The target was a YtkA-like domain-containing protein from the Rhizobium/Agrobacterium group.

Target sequence: MNRTLSSGRAVLLLGLLAMNPVSAGAAAQDYEFTLLKSDIRQSRNAMVELRMTDRRSGAPVSDAIIFNTALDMAPDGMPDMGAAIEPVGSSEPGVYHFKADLSMAGGWRLRIGVMIQGEPEPVERDLILKVSP

Starting nanobody, numbered sequentially along the chain: DVQLVESGGGLVQAGGSLRLSCAASGFTFSSQNMYWGRQAPGKGREWVSDIKPDGRPLYYASSVKGRFTISRDNAKNTLYLQMNNLKPEDTALYYCVKLDKDGGLFRLVWGQGTQVTVSS

All structures and outcomes described here are a model's predictions and have not been checked by experiment.

## Variant 1

The binder received two mutations, L to T at position 58 in CDR2 and L to H at position 105 in CDR3. L58 had no lasting contact with the target, while L105 grazed target E124. Predicted binding was stronger, and this variant became the running best. The binder shifted and H105 hydrogen-bonded to E124, while T58 made no steady contact. A polar partner probably suited the carboxylate better than leucine, although neither mutation was tested alone.

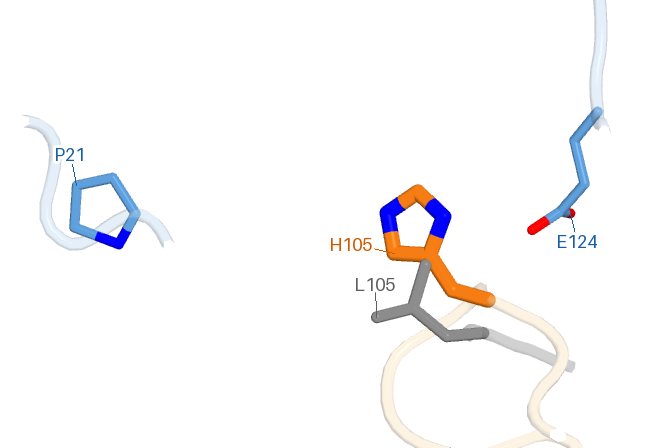
L to H at position 105 with target P21 and E124, showing the old side chain in gray, the new in orange and target residues in blue. Here and below, any dashes link polar atoms that lie close in one sampled model; the description keeps to bonds found in a majority of the models.

## Variant 2

Q to S at position 32 in CDR1 was paired with R to S at position 56 in CDR2. Neither original residue consistently touched the target. Predicted binding was essentially unchanged, so the running best stayed. The serines also lacked steady contacts, though the binder moved and its W47 gained a hydrogen bond to the backbone of target E119.

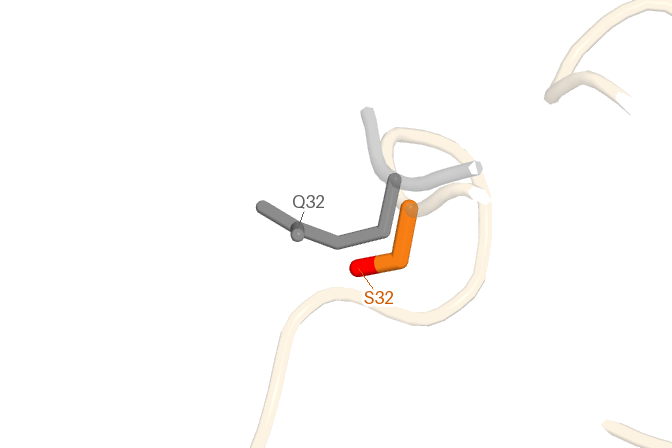
Q to S at position 32, with no target residue near enough to draw.

## Variant 3

Y to V at position 35 replaced a CDR1 ring that rested against target M115. Predicted binding weakened, and the mutation was dropped. Valine still reached M115 in a shifted complex, but probably filled the space less well.

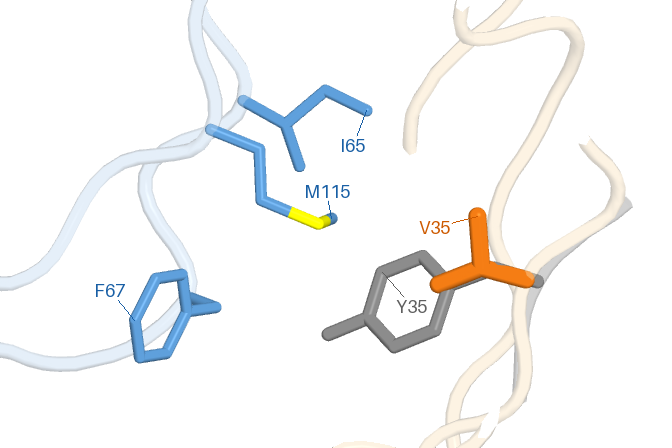
Y to V at position 35, with target I65, F67 and M115.

## Variant 4

CDR3 took L to Q at position 99 and F to M at position 106. Both original residues lay against target F67. F106 also touched target N68, P122 and E124, hydrogen-bonding to the last through its backbone. Predicted binding was much weaker. The model could not place this binder reliably, so no new contacts could explain the loss.

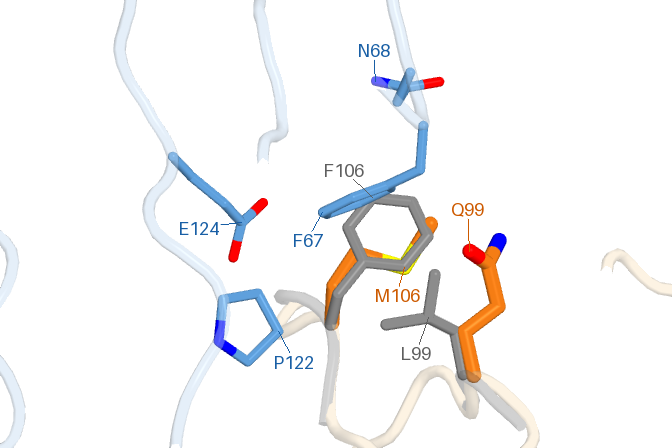
L to Q at position 99 and F to M at position 106, overlaid on the earlier complex with target F67, N68, P122 and E124.

## Variant 5

This variant combined Y to N at position 35 with Y to D at position 59. Y35 had touched target M115, while Y59 in CDR2 lay against target D63 and I65 and hydrogen-bonded to Q117. The result was far weaker predicted binding. The binder moved, with N35 only brushing M115 and D59 only brushing target A64. Lost aromatic packing was a likely cause, perhaps compounded by placing an acid near D63.

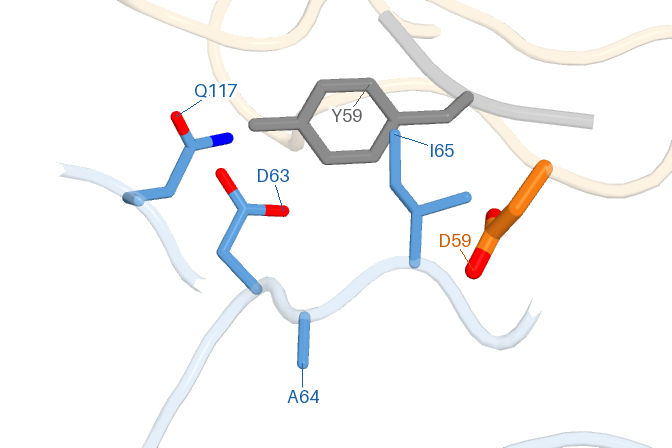
Y to D at position 59, with target D63, A64, I65 and Q117.

## Variant 6

L to F at position 99 and F to E at position 106 altered two partners of target F67, the second of which also reached target N68, P122 and E124. Predicted binding was weaker. In a shifted complex, F99 touched target F67, M115 and P122, but E106 held no steady contact, and binder H105 lost its bond to E124. Repulsion between the glutamates may have outweighed the new packing.

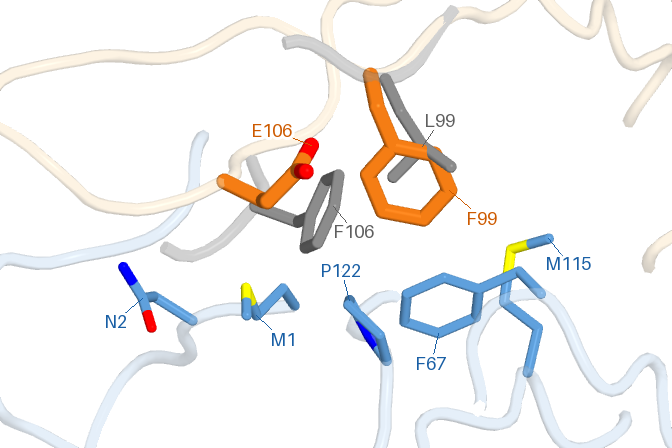
L to F at position 99 and F to E at position 106, with the old binder overlaid on the new complex and target F67, M115 and P122 among the residues drawn.

## Variant 7

The sole mutation was Y to F at position 59, where tyrosine had contacted target D63 and I65 and hydrogen-bonded to Q117. Predicted binding strengthened, making this the running best. F59 kept the packing without the hydrogen bond. Binder Y35 now also reached I65, and framework R45 formed a backbone-to-backbone hydrogen bond with target G118. The ring apparently mattered more than the hydroxyl, whose bond may not have repaid the cost of shedding water.

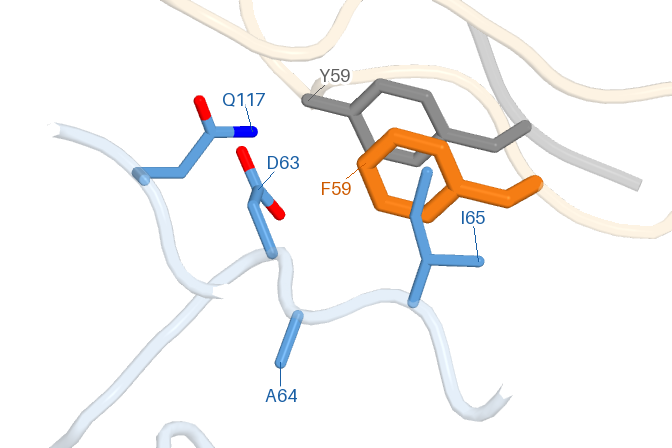
Y to F at position 59, with target D63, A64, I65 and Q117.

## Variant 8

Y to M at position 35 replaced the ring that now spanned target I65 and M115. This gave weaker predicted binding. Methionine retained only M115, and binder L99 lost its own contact with that residue, although other contacts appeared elsewhere. As with valine, a nonpolar side chain seemed an incomplete substitute for the broad, rigid ring.

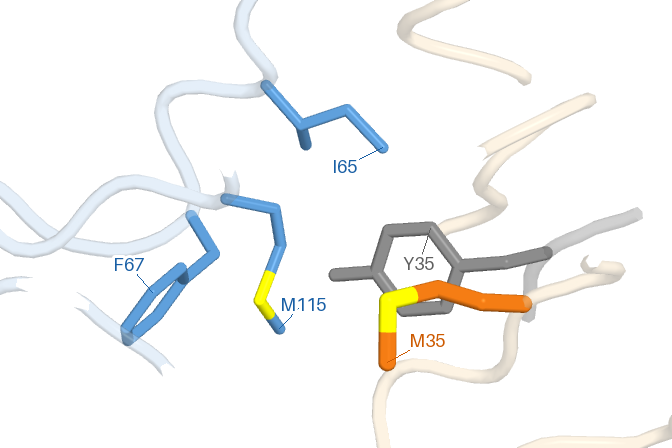
Y to M at position 35, with target I65, F67 and M115.

## Variant 9

Y to V at position 35 was combined with L to H at position 108 in CDR3. Y35 had touched target I65 and M115, and L108 target E121 and P122. Predicted binding became much weaker. V35 lost I65, while H108 added contact with M115 and a hydrogen bond to the backbone of target P120. Valine had been unfavorable before and probably contributed, but the contacts did not explain the size of the loss.

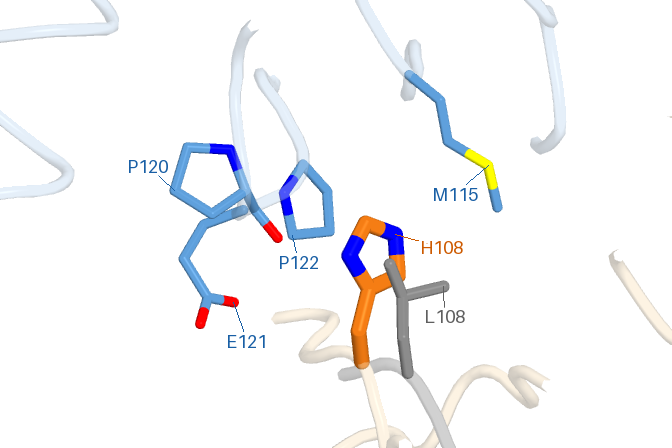
L to H at position 108, with target M115, P120, E121 and P122.

## Variant 10

D to S at position 50 changed a CDR2 residue that only skimmed target I65. Predicted binding was far weaker, and no dependable arrangement of the complex emerged. So light a contact could not account for this; the aspartate may have supported the binder's own structure.

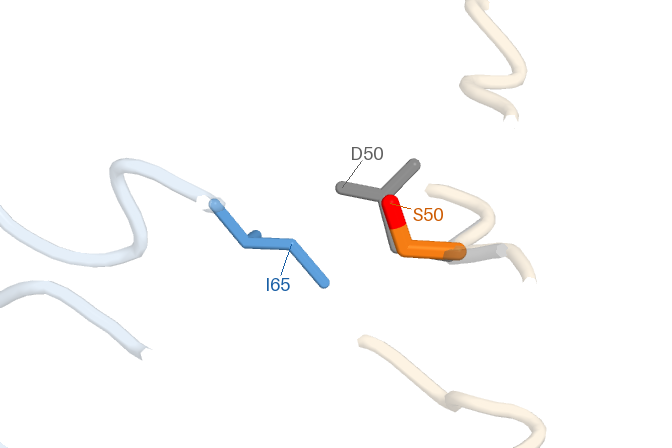
D to S at position 50, overlaid on the earlier complex with target I65.

## Variant 11

D to W at position 50 put a large ring where aspartate had brushed target I65. Much weaker predicted binding followed, and the binder's placement was again uncertain. With both a smaller and a larger residue disfavored, aspartate's particular shape or charge appeared to matter.

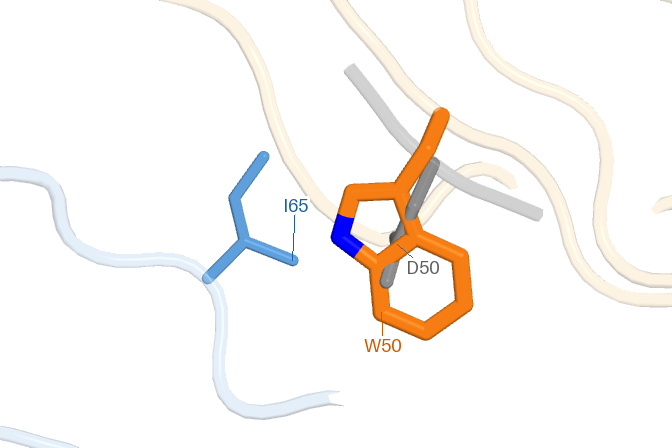
D to W at position 50, with target I65.

## Variant 12

The mutations were L to V at position 99 and F to S at position 106. L99 had touched target F67 and M115, and F106 target F67, N68 and E124. Together they weakened predicted binding. Both replacements still met F67, and S106 added a side-chain hydrogen bond to E124, but the contacts with M115 and N68 vanished, as did binder H105's bond to E124. The new bond probably could not offset these losses.

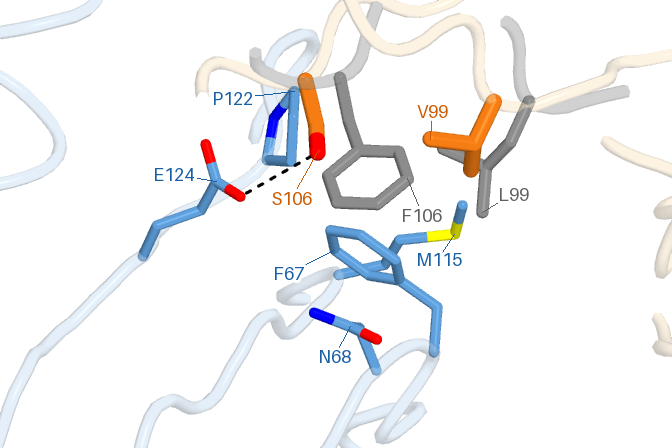
L to V at position 99 and F to S at position 106, with target F67, N68, M115, P122 and E124.

## Variant 13

F to W at position 59 enlarged the ring lying against target D63 and I65. Predicted binding was much weaker. Tryptophan kept both partners, but binder Y35 lost I65, suggesting that the extra bulk disturbed neighboring packing.

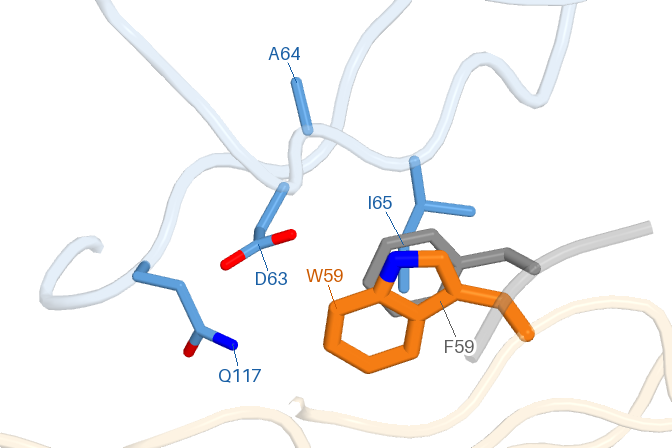
F to W at position 59, with target D63, A64, I65 and Q117.

## Variant 14

F to M at position 106 accompanied R to E at position 107. F106 had contacted target F67, N68 and E124, while R107 grazed target E121 and P122. Predicted binding weakened sharply. M106 kept only F67, E107 had no lasting contact, and binder H105 lost its bond to E124. Removing the ring and reversing a charge beside an acidic loop could both have contributed.

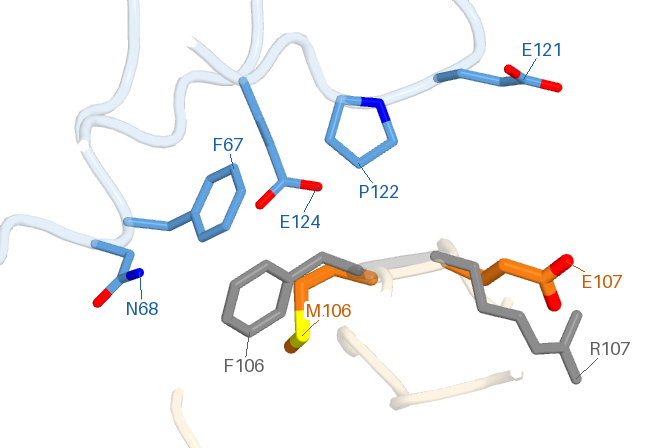
F to M at position 106 and R to E at position 107, with target F67, N68, E121, P122 and E124.

## Variant 15

Next came D to Q at position 50 with L to D at position 99. D50 had lightly touched target I65, and L99 had rested on target F67 and M115. The pair gave far weaker predicted binding. Q50 settled against I65, but D99 scarcely reached F67. A short, charged side chain probably suited that nonpolar patch poorly, though losing D50 might have been enough.

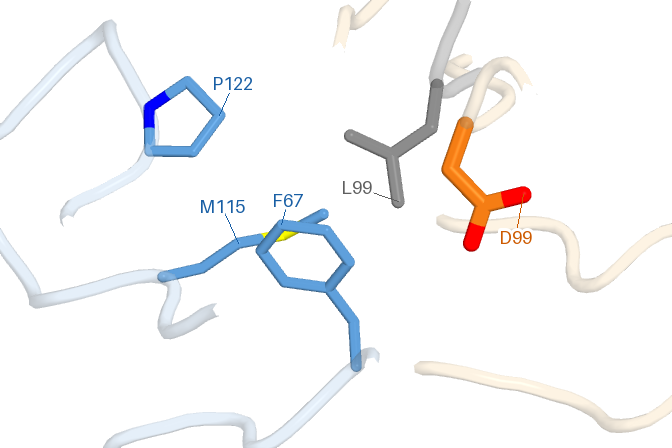
L to D at position 99, with target F67, M115 and P122.

## Variant 16

CDR3 received L to E at position 99 and L to N at position 108. L99 had contacted target F67 and M115, and L108 target E121 and P122. Predicted binding was stronger, and both mutations entered the running best. The binder shifted, with E99 still against F67, perhaps because glutamate reaches farther than aspartate. N108 kept leucine's partners, added M115 and hydrogen-bonded to the backbone of target P120, while its own backbone bonded to E121. Binder W47 also gained a bond to the backbone of target E119. Closer pairing with this loop plausibly explained the gain, but neither mutation was isolated.

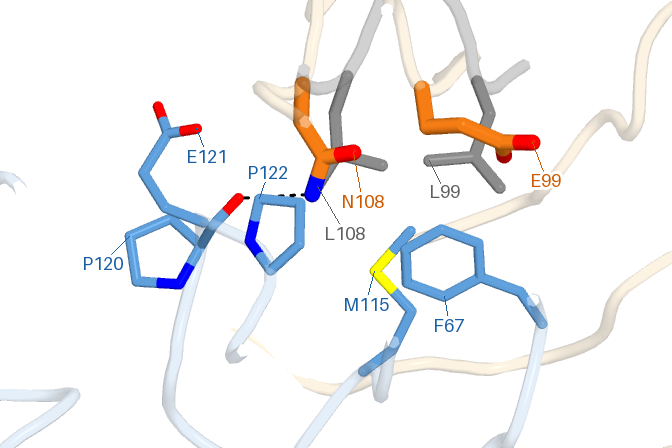
L to E at position 99 and L to N at position 108, with target F67, M115, P120, E121 and P122.

## Variant 17

N to H at position 108 changed the residue that touched target M115, E121 and P122 and hydrogen-bonded to P120 and E121. Predicted binding was much weaker, with no reliable placement of the binder. Histidine's ring may have fitted this loop less readily than the compact amide.

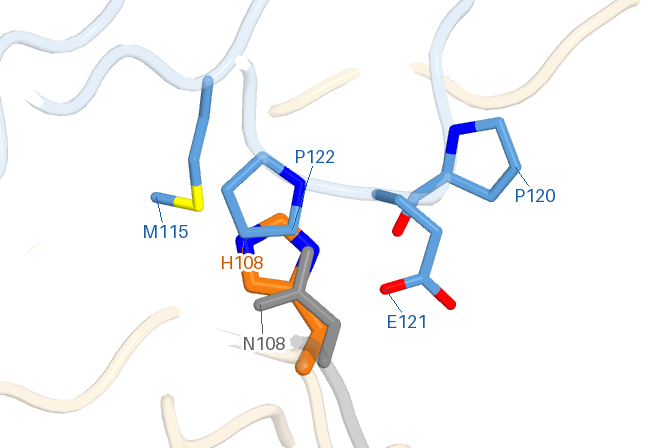
N to H at position 108, with target M115, P120, E121 and P122.

## Variant 18

F to L at position 106 replaced the ring contacting target F67, N68, P122 and E124. Predicted binding weakened greatly, and the complex was too uncertain to assign contacts. Because leucine is also nonpolar, phenylalanine's size and flat face probably mattered.

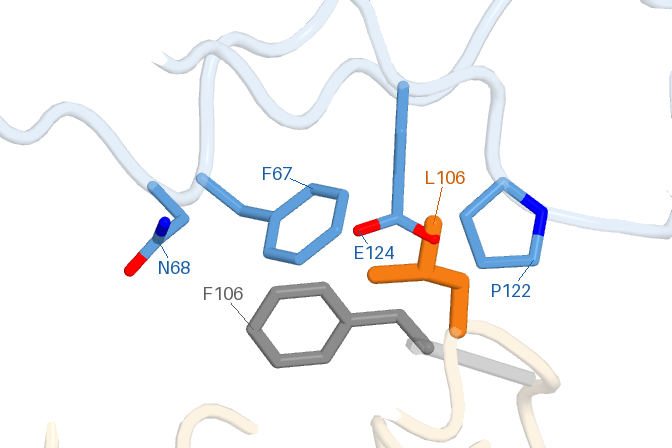
F to L at position 106, overlaid on the earlier complex with target F67, N68, P122 and E124.

## The final design

Variant 16 was the best overall, carrying T58, F59, E99, H105 and N108. Its predicted binding was far stronger than that of the starting nanobody, and its interface was modelled with confidence.

Final sequence: DVQLVESGGGLVQAGGSLRLSCAASGFTFSSQNMYWGRQAPGKGREWVSDIKPDGRPTFYASSVKGRFTISRDNAKNTLYLQMNNLKPEDTALYYCVKEDKDGGHFRNVWGQGTQVTVSS

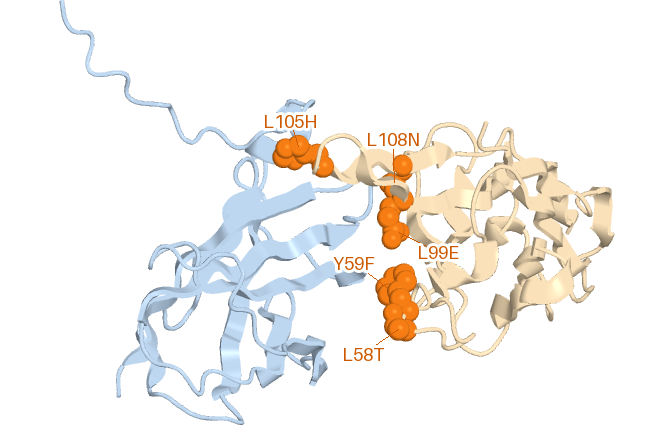
The final complex, with the target in pale blue, the binder in pale orange and side chains that differ from the start as orange spheres.

The predictions favored aromatic binder residues over target I65, F67 and M115: tyrosine at position 35 and phenylalanine at 59 and 106, alongside framework W47, which was never varied. Around this core they favored hydrogen bonds, from binder H105 to target E124 and from binder R45, W47, N108 and W110 to the backbone of the target loop spanning I116 to P122. Position 99 accepted glutamate against F67 when paired with N108, and position 50 favored aspartate despite its modest contact. The changes to avoid, by these predictions, were removing the rings at 35 or 106, enlarging 59 to tryptophan, replacing D50 and placing histidine at 108.